# Shaping a nanobody against a bacterial NIPSNAP protein

The target, from a bacterial NIPSNAP domain-containing protein: MITQRRVFQAKIGQAVHVVAKMKEFQPLFEKHCGPTTRIYTDLFSGNTDRIVWEFDAESLGGLENIFWAAGQDEDYQKAYESWYESLKPLIEVATVELWNKEM

The starting binder, a 125-residue nanobody: QVQLVETGGGLVQTGGSLRLSCKASGRTSITLTMGWFRQAPGKERDFVAKISRSGDLITYADSVKGRFTISRDNASNMVYLLMNNLKPEDTAVYYCAALVLYLDEDSPPPRSFYWGQGTQVTVSS

Both chains are numbered sequentially, without an antibody numbering scheme. The binder's three loops (CDR1, CDR2 and CDR3) and framework Phe37 gather around a target helix bearing Glu64, Phe67 and Trp68. CDR3 also reaches the target's Tyr80, Tyr84 and a strand at Ala94.

All structures here are computed, so every effect on binding is a prediction, not a measurement. Each step swaps binder residues in the template, the best design so far.

## CDR3 and CDR1, between strand and helix

What does Asp106→Lys/Ser107→Tyr do, where aspartate has no steady contact and serine grazes the target's Tyr84? Predicted binding is stronger, and this becomes the template. Lys106 packs on the target's Glu92 and Val93 and pairs backbones with Ala94, while Tyr107 rests on Ile91 and Glu92, hydrogen-bonding to their backbone. Together, the longer side chains probably anchor CDR3 along the strand.

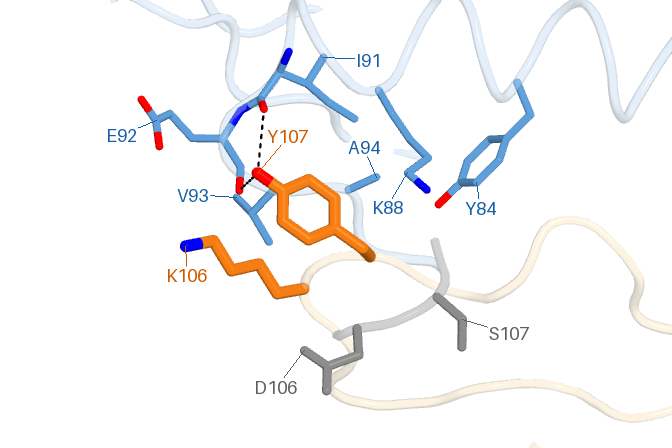
Asp106→Lys/Ser107→Tyr near target Ile91, Glu92 and Ala94, with old side chains gray, new ones orange and target residues blue. These views use one predicted model apiece and draw its polar contacts as dashes; the discussion ignores those that don't recur across predictions.

What about Met34→Tyr in CDR1, where methionine only brushes the target's Trp68? Computed binding goes down. Tyrosine gets no better hold, and the binder's Leu101 leaves target Leu98. The ring may disturb the nanobody's own packing.

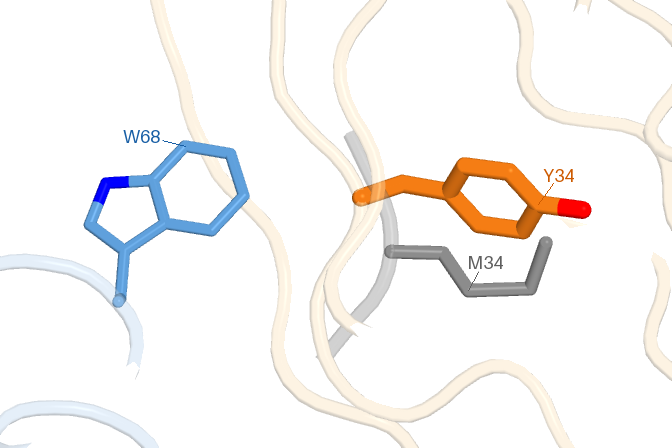
Met34→Tyr beside target Trp68.

How does Lys106→Ile/Tyr107→Leu fare, replacing the pair that holds the target from Ile91 to Ala94? It is expected to be a weaker binder. The pose shifts, bringing both residues to the target's Arg6, and the hydrogen bonds to Ile91, Glu92 and Ala94 disappear. Losing that polar anchoring may outweigh the new packing.

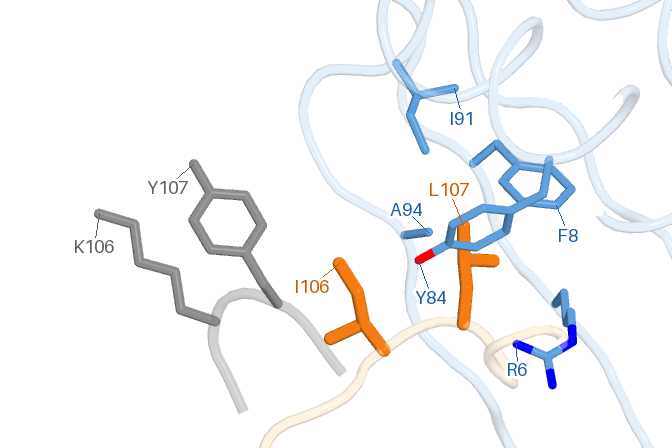
Lys106→Ile/Tyr107→Leu near target Arg6, Tyr84 and Ala94, with the old binder laid onto the new pose.

What follows from Ala97→Asn/Pro110→Met/Arg111→Tyr in CDR3, where alanine touches the target's Trp68, proline meets Glu81 and Tyr84, and arginine forms salt bridges with Glu74 and Glu81? The design is predicted to bind worse. Asn97 stays on Trp68, Met110 packs on target Tyr80 and Tyr84, and Tyr111 turns to Gln4 and Phe67. Unreplaced salt bridges could be the cost, but no swap is isolated.

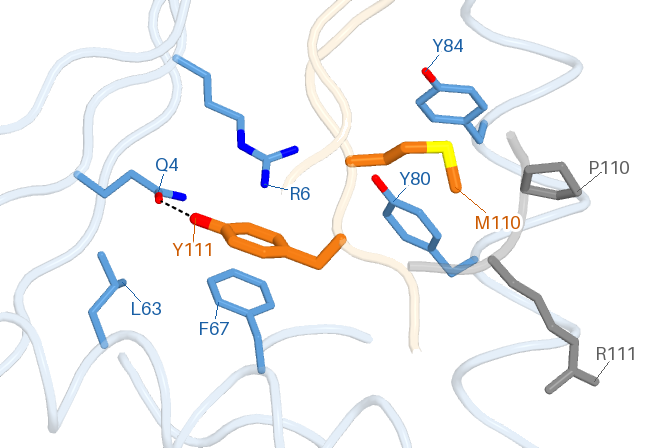
Pro110→Met and Arg111→Tyr near target Gln4, Phe67 and Tyr84, with the old binder laid onto the new pose.

## The helix face around Glu64 and Trp68

Does Leu32→Ile matter, given that this CDR1 leucine packs on the target's Glu64? By the model, the variant is far less likely to bind. Isoleucine still touches Glu64, but the binder's neighboring Thr33 loses its backbone hydrogen bond there. Branching close to the main chain may distort the loop.

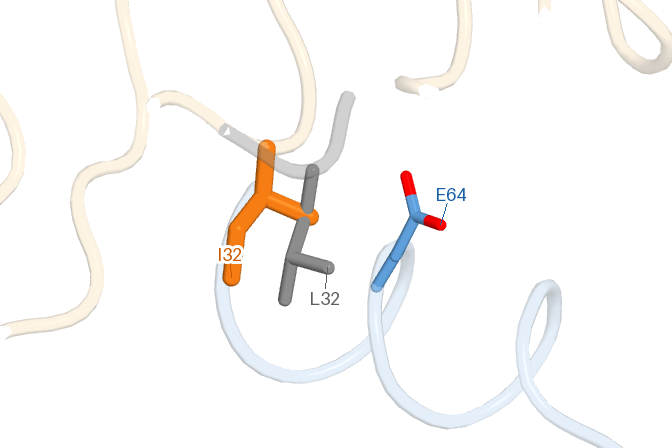
Leu32→Ile beside target Glu64.

And Leu32→Gly/Leu99→Met, where both leucines lie on the target's Glu64 and Leu99 also meets Phe67? Predicted binding is weaker. Met99 keeps its partners, but Gly32 hardly reaches Glu64. The missing side chain is a plausible cause, though the swaps come together.

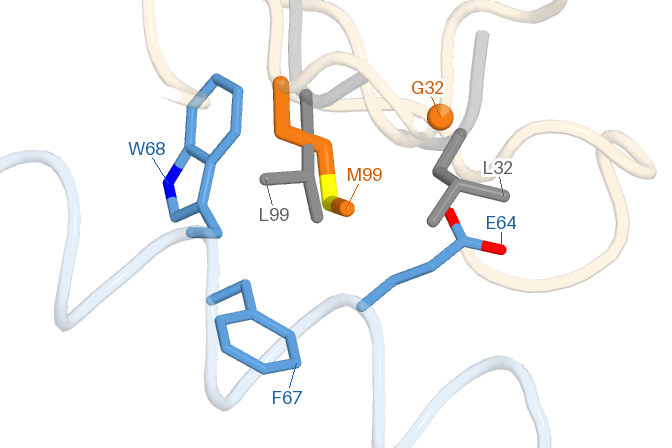
Leu32→Gly/Leu99→Met near target Glu64, Phe67 and Trp68.

What happens with Phe113→Asn, at a CDR3 ring lying across the target's Trp68, Gly71 and Gln72? Computed binding falls sharply, and the model cannot place the binder with confidence. Glycine leaves an open patch on the helix, which a small polar amide probably covers poorly.

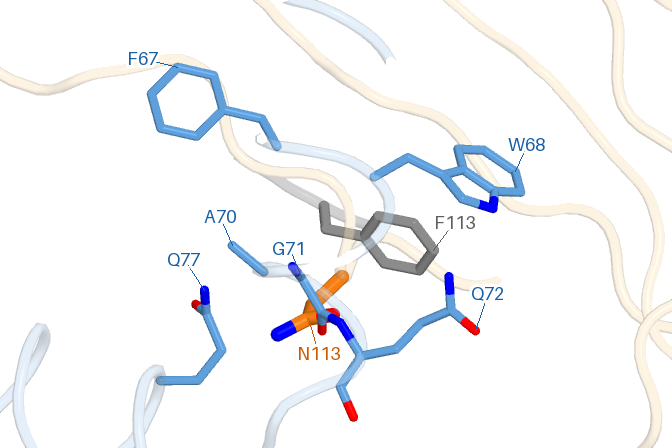
Phe113→Asn near target Trp68, Gly71 and Gln72, with the variant laid onto the earlier design's pose.

Where does Gly35→Lys/Leu99→Asn/Pro108→Val lead, when glycine grazes the target's Trp68, leucine covers Glu64 and Phe67, and proline meets Tyr84 and Ala94? It is expected to be a much weaker binder. No reliable pose emerges. Crowding a charge beside Trp68 or removing nonpolar cover from Phe67 could each contribute.

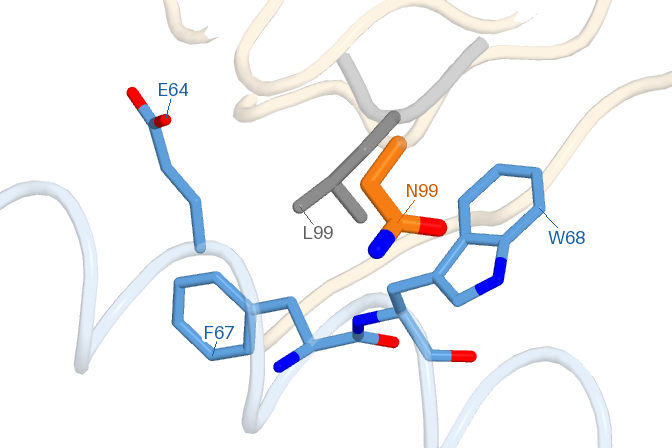
Leu99→Asn near target Glu64, Phe67 and Trp68.

## CDR2 and the middle of CDR3

What does Tyr107→Asp change, with tyrosine packed and hydrogen-bonded against the target's Ile91 and Glu92? The variant is predicted to bind worse. Aspartate forms a salt bridge with target Lys88, but the binder's Lys106 and Pro108 release Ala94. An exposed charge pair seems a poor trade for that strand contact.

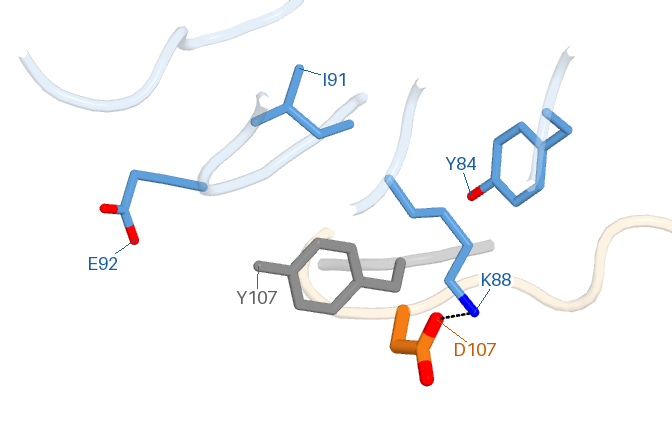
Tyr107→Asp near target Lys88, Ile91 and Glu92.

How about Ser52→Asp in CDR2, where serine just skims the target's Glu64? Computed binding goes down. Aspartate adds no firm contact, while the binder's Arg53 loses its backbone bond to Glu64 and Leu57 leaves target Gly61. Repulsion between the acids likely nudges the loop away.

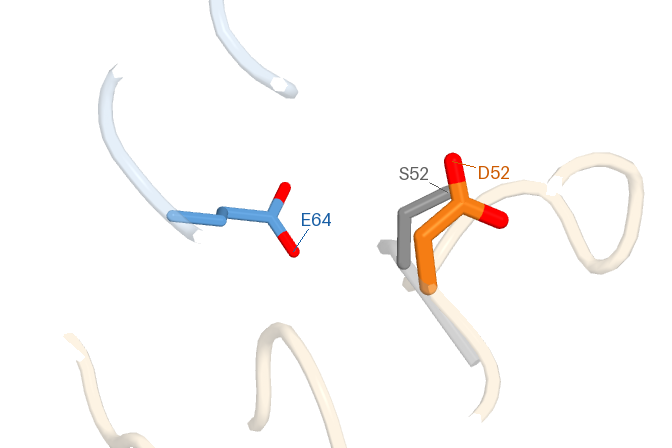
Ser52→Asp beside target Glu64.

What comes of Arg53→Asn/Leu103→Ile/Lys106→Pro, where arginine's backbone bonds to the target's Glu64, leucine has no steady partner, and lysine pairs with Ala94? Predicted binding is much weaker. The pose shifts: Asn53 keeps its bond, but neither Ile103 nor Pro106 holds the target. Proline lacks the backbone NH used in strand pairing, making it a suspect.

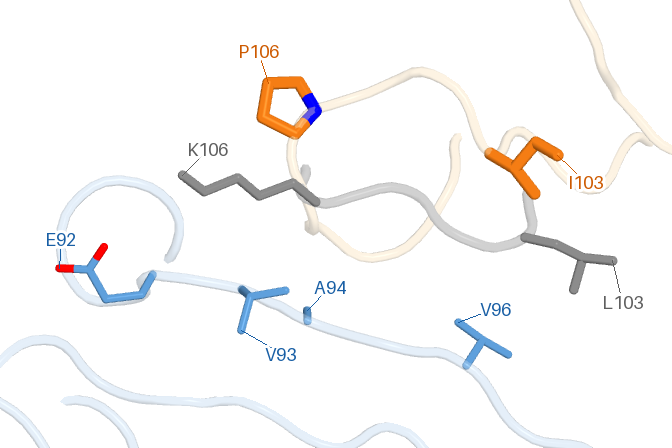
Leu103→Ile and Lys106→Pro near the target strand from Glu92 to Val96.

What does the charge reversal Arg111→Glu bring, given arginine's salt bridges with the target's Glu74 and Glu81? The design is more likely to bind, by the model, and becomes the template. Glutamate takes different target partners, forming a salt bridge with Arg6, hydrogen-bonding to Gln4 and packing on Phe67. The binder's Leu103 now pairs backbones with target Val96, while Lys106 trades Ala94 for Tyr84. Tyrosine at 111 also reached Gln4 and Phe67, so matching Arg6's charge may be what helps settle the loop.

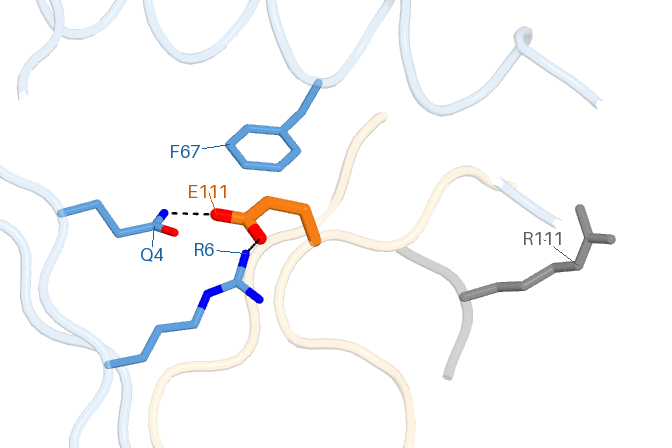
Arg111→Glu near target Gln4, Arg6 and Phe67, with the old binder laid onto the new pose.

Does Val100→Ile register, at a CDR3 position with no steady target contact? Predicted binding is about the same, and the template stays. Isoleucine finds no partner either, which probably explains the tolerance, although the binder's Leu103 adds packing on target Val96.

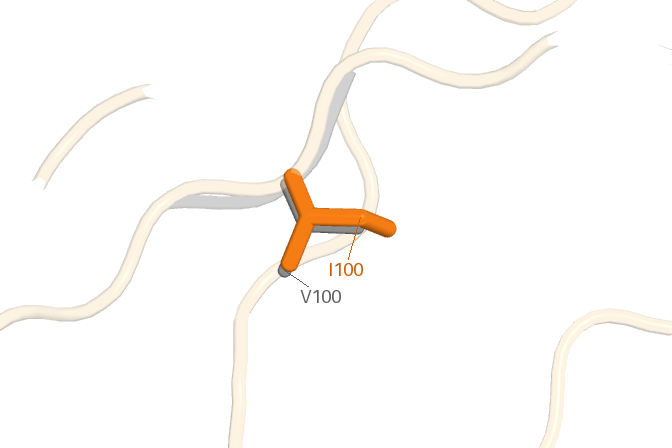
Val100→Ile, with no target residue close enough to draw.

## The helix face and its rim

What is the effect of Thr31→Val/Phe113→Ile, where threonine has no steady contact and phenylalanine covers the target's Trp68, Gly71 and Gln72? Computed binding drops steeply. Val31 stays free and Ile113 keeps the ring's partners, but the binder's Leu103 loses its pairing with target Val96. A branched side chain may seat CDR3 differently from a flat ring.

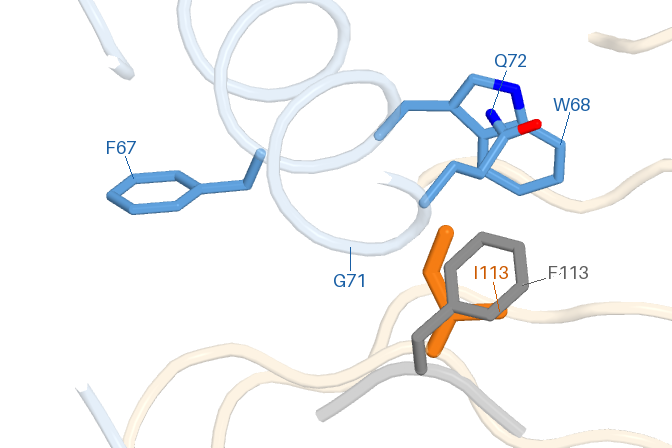
Phe113→Ile near target Trp68, Gly71 and Gln72.

And Thr31→Val/Leu57→Asp/Pro108→Leu, where threonine is free, leucine packs on the target's Gly61, and proline grazes Tyr84? This is expected to be a stronger binder and becomes the template. Val31 and Asp57 make no steady contact, Leu108 only brushes Tyr84, and the binder's Leu103 gains packing on target Val96. These contacts do not explain the gain, and no single swap can claim it.

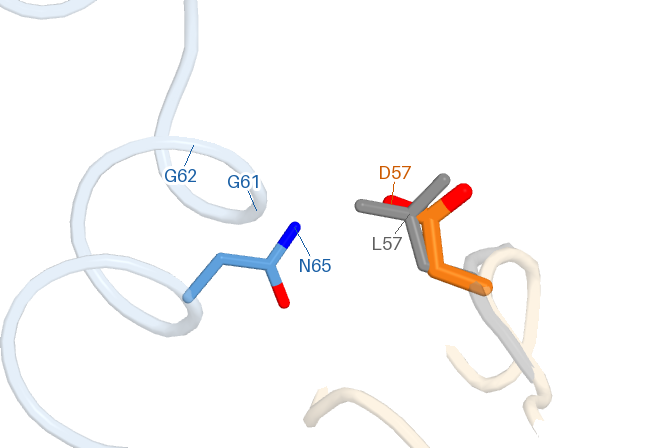
Leu57→Asp near target Gly61, Gly62 and Asn65.

How does Leu32→Arg/Tyr102→His/Phe113→Tyr do, when leucine rests on the target's Glu64, tyrosine skims Val96, and phenylalanine spans Trp68, Gly71 and Gln72? It is predicted to bind far worse. Arg32 adds a salt bridge with Glu64, and His102 has no steady partner. Tyr113 hydrogen-bonds to the backbone of target Phe67 and Gly71 but leaves Trp68, as does the binder's Ala97. The new polar bonds may not repay that lost packing.

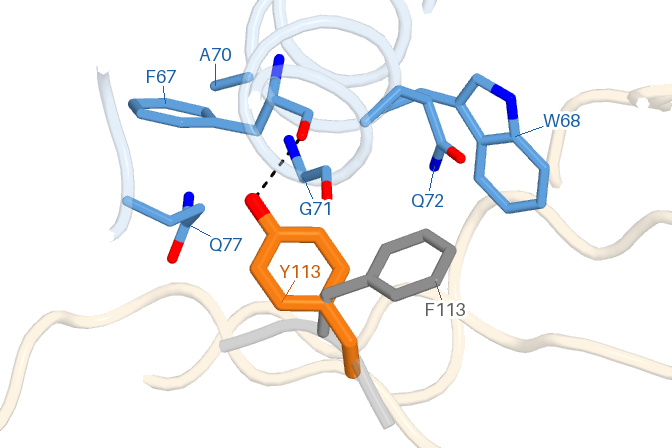
Phe113→Tyr near target Phe67, Trp68 and Gly71.

What about Val100→Ile/Phe113→Ile, joining a position without contacts to the ring on the target's Trp68, Gly71 and Gln72? By the model, binding is much less likely. Ile100 remains free, and Ile113 holds Trp68 and Gly71 but misses Gln72, perhaps for lack of reach.

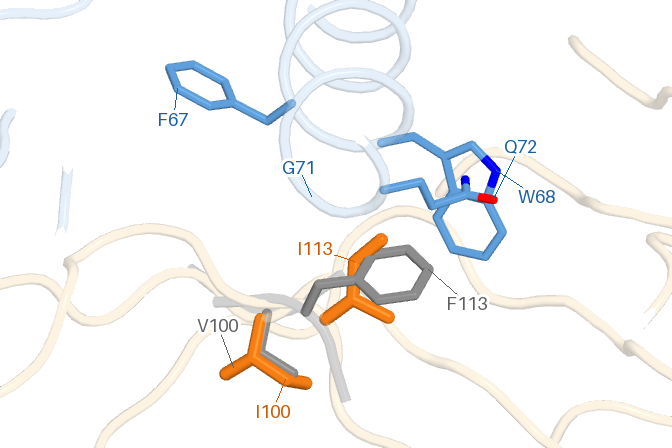
Val100→Ile/Phe113→Ile, with target Trp68, Gly71 and Gln72.

What does Phe113→Ile do alone, replacing that same ring on the target helix? Predicted binding is weaker. Contact with target Gln72 again goes, although the binder's Leu99 gains Trp68. The ring's breadth appears to matter beyond its hydrophobicity. The contacts do not explain why adding Val100→Ile deepens the drop.

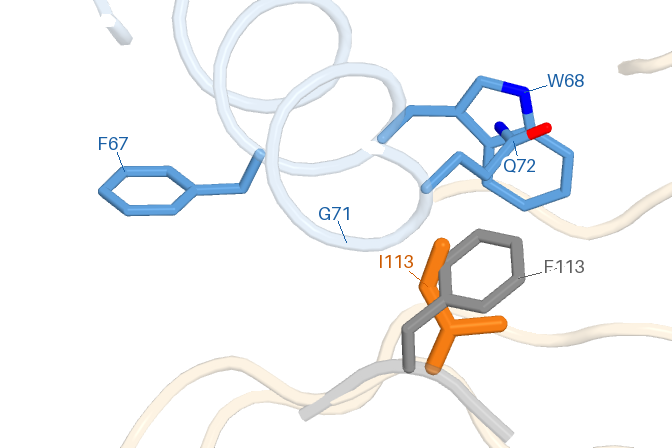
Phe113→Ile near target Phe67, Trp68, Gly71 and Gln72.

## What this target wants

The best design carries Thr31→Val/Leu57→Asp/Asp106→Lys/Ser107→Tyr/Pro108→Leu/Arg111→Glu. It is predicted to bind far better than the start, with a confidently modeled interface.

Its sequence: QVQLVETGGGLVQTGGSLRLSCKASGRTSIVLTMGWFRQAPGKERDFVAKISRSGDDITYADSVKGRFTISRDNASNMVYLLMNNLKPEDTAVYYCAALVLYLDEKYLPPESFYWGQGTQVTVSS

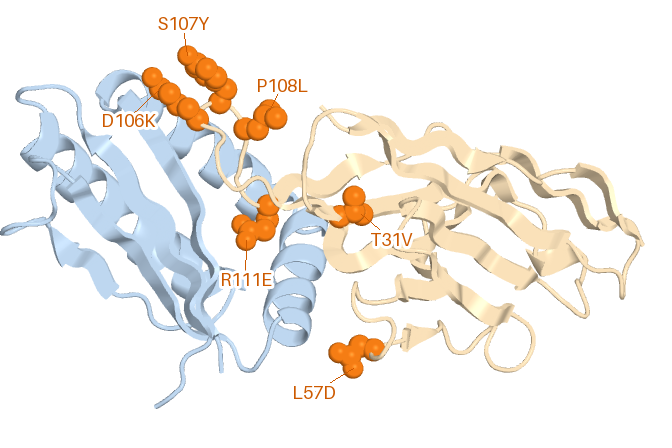
The final complex, with the target pale blue, the binder pale orange and side chains that differ from the start as orange spheres.

On the helix, the predictions favor close packing around the target's Trp68, supplied by the binder's Thr33, Phe37, Lys50, Ala97 and especially the flat, nonpolar Phe113. Binder Leu32 and Leu99 cover target Glu64, which also hydrogen-bonds with binder Thr33 and Arg53.

Along the strands, they favor an acid at binder position 111, facing target Arg6 and Gln4, and backbone pairing between binder Leu103 and target Val96. The binder's Lys106 and Tyr107 help as a pair, though only Lys106 retains steady contacts, around target Tyr84, Ile91 and Glu92.

The predictions argue against replacing the binder's Leu32 or Phe113, even with similar residues, and against tyrosine at 34 or aspartate at 52 or 107. Proline at 106 is suspect too. A new salt bridge is not favored when it costs established packing or backbone bonds.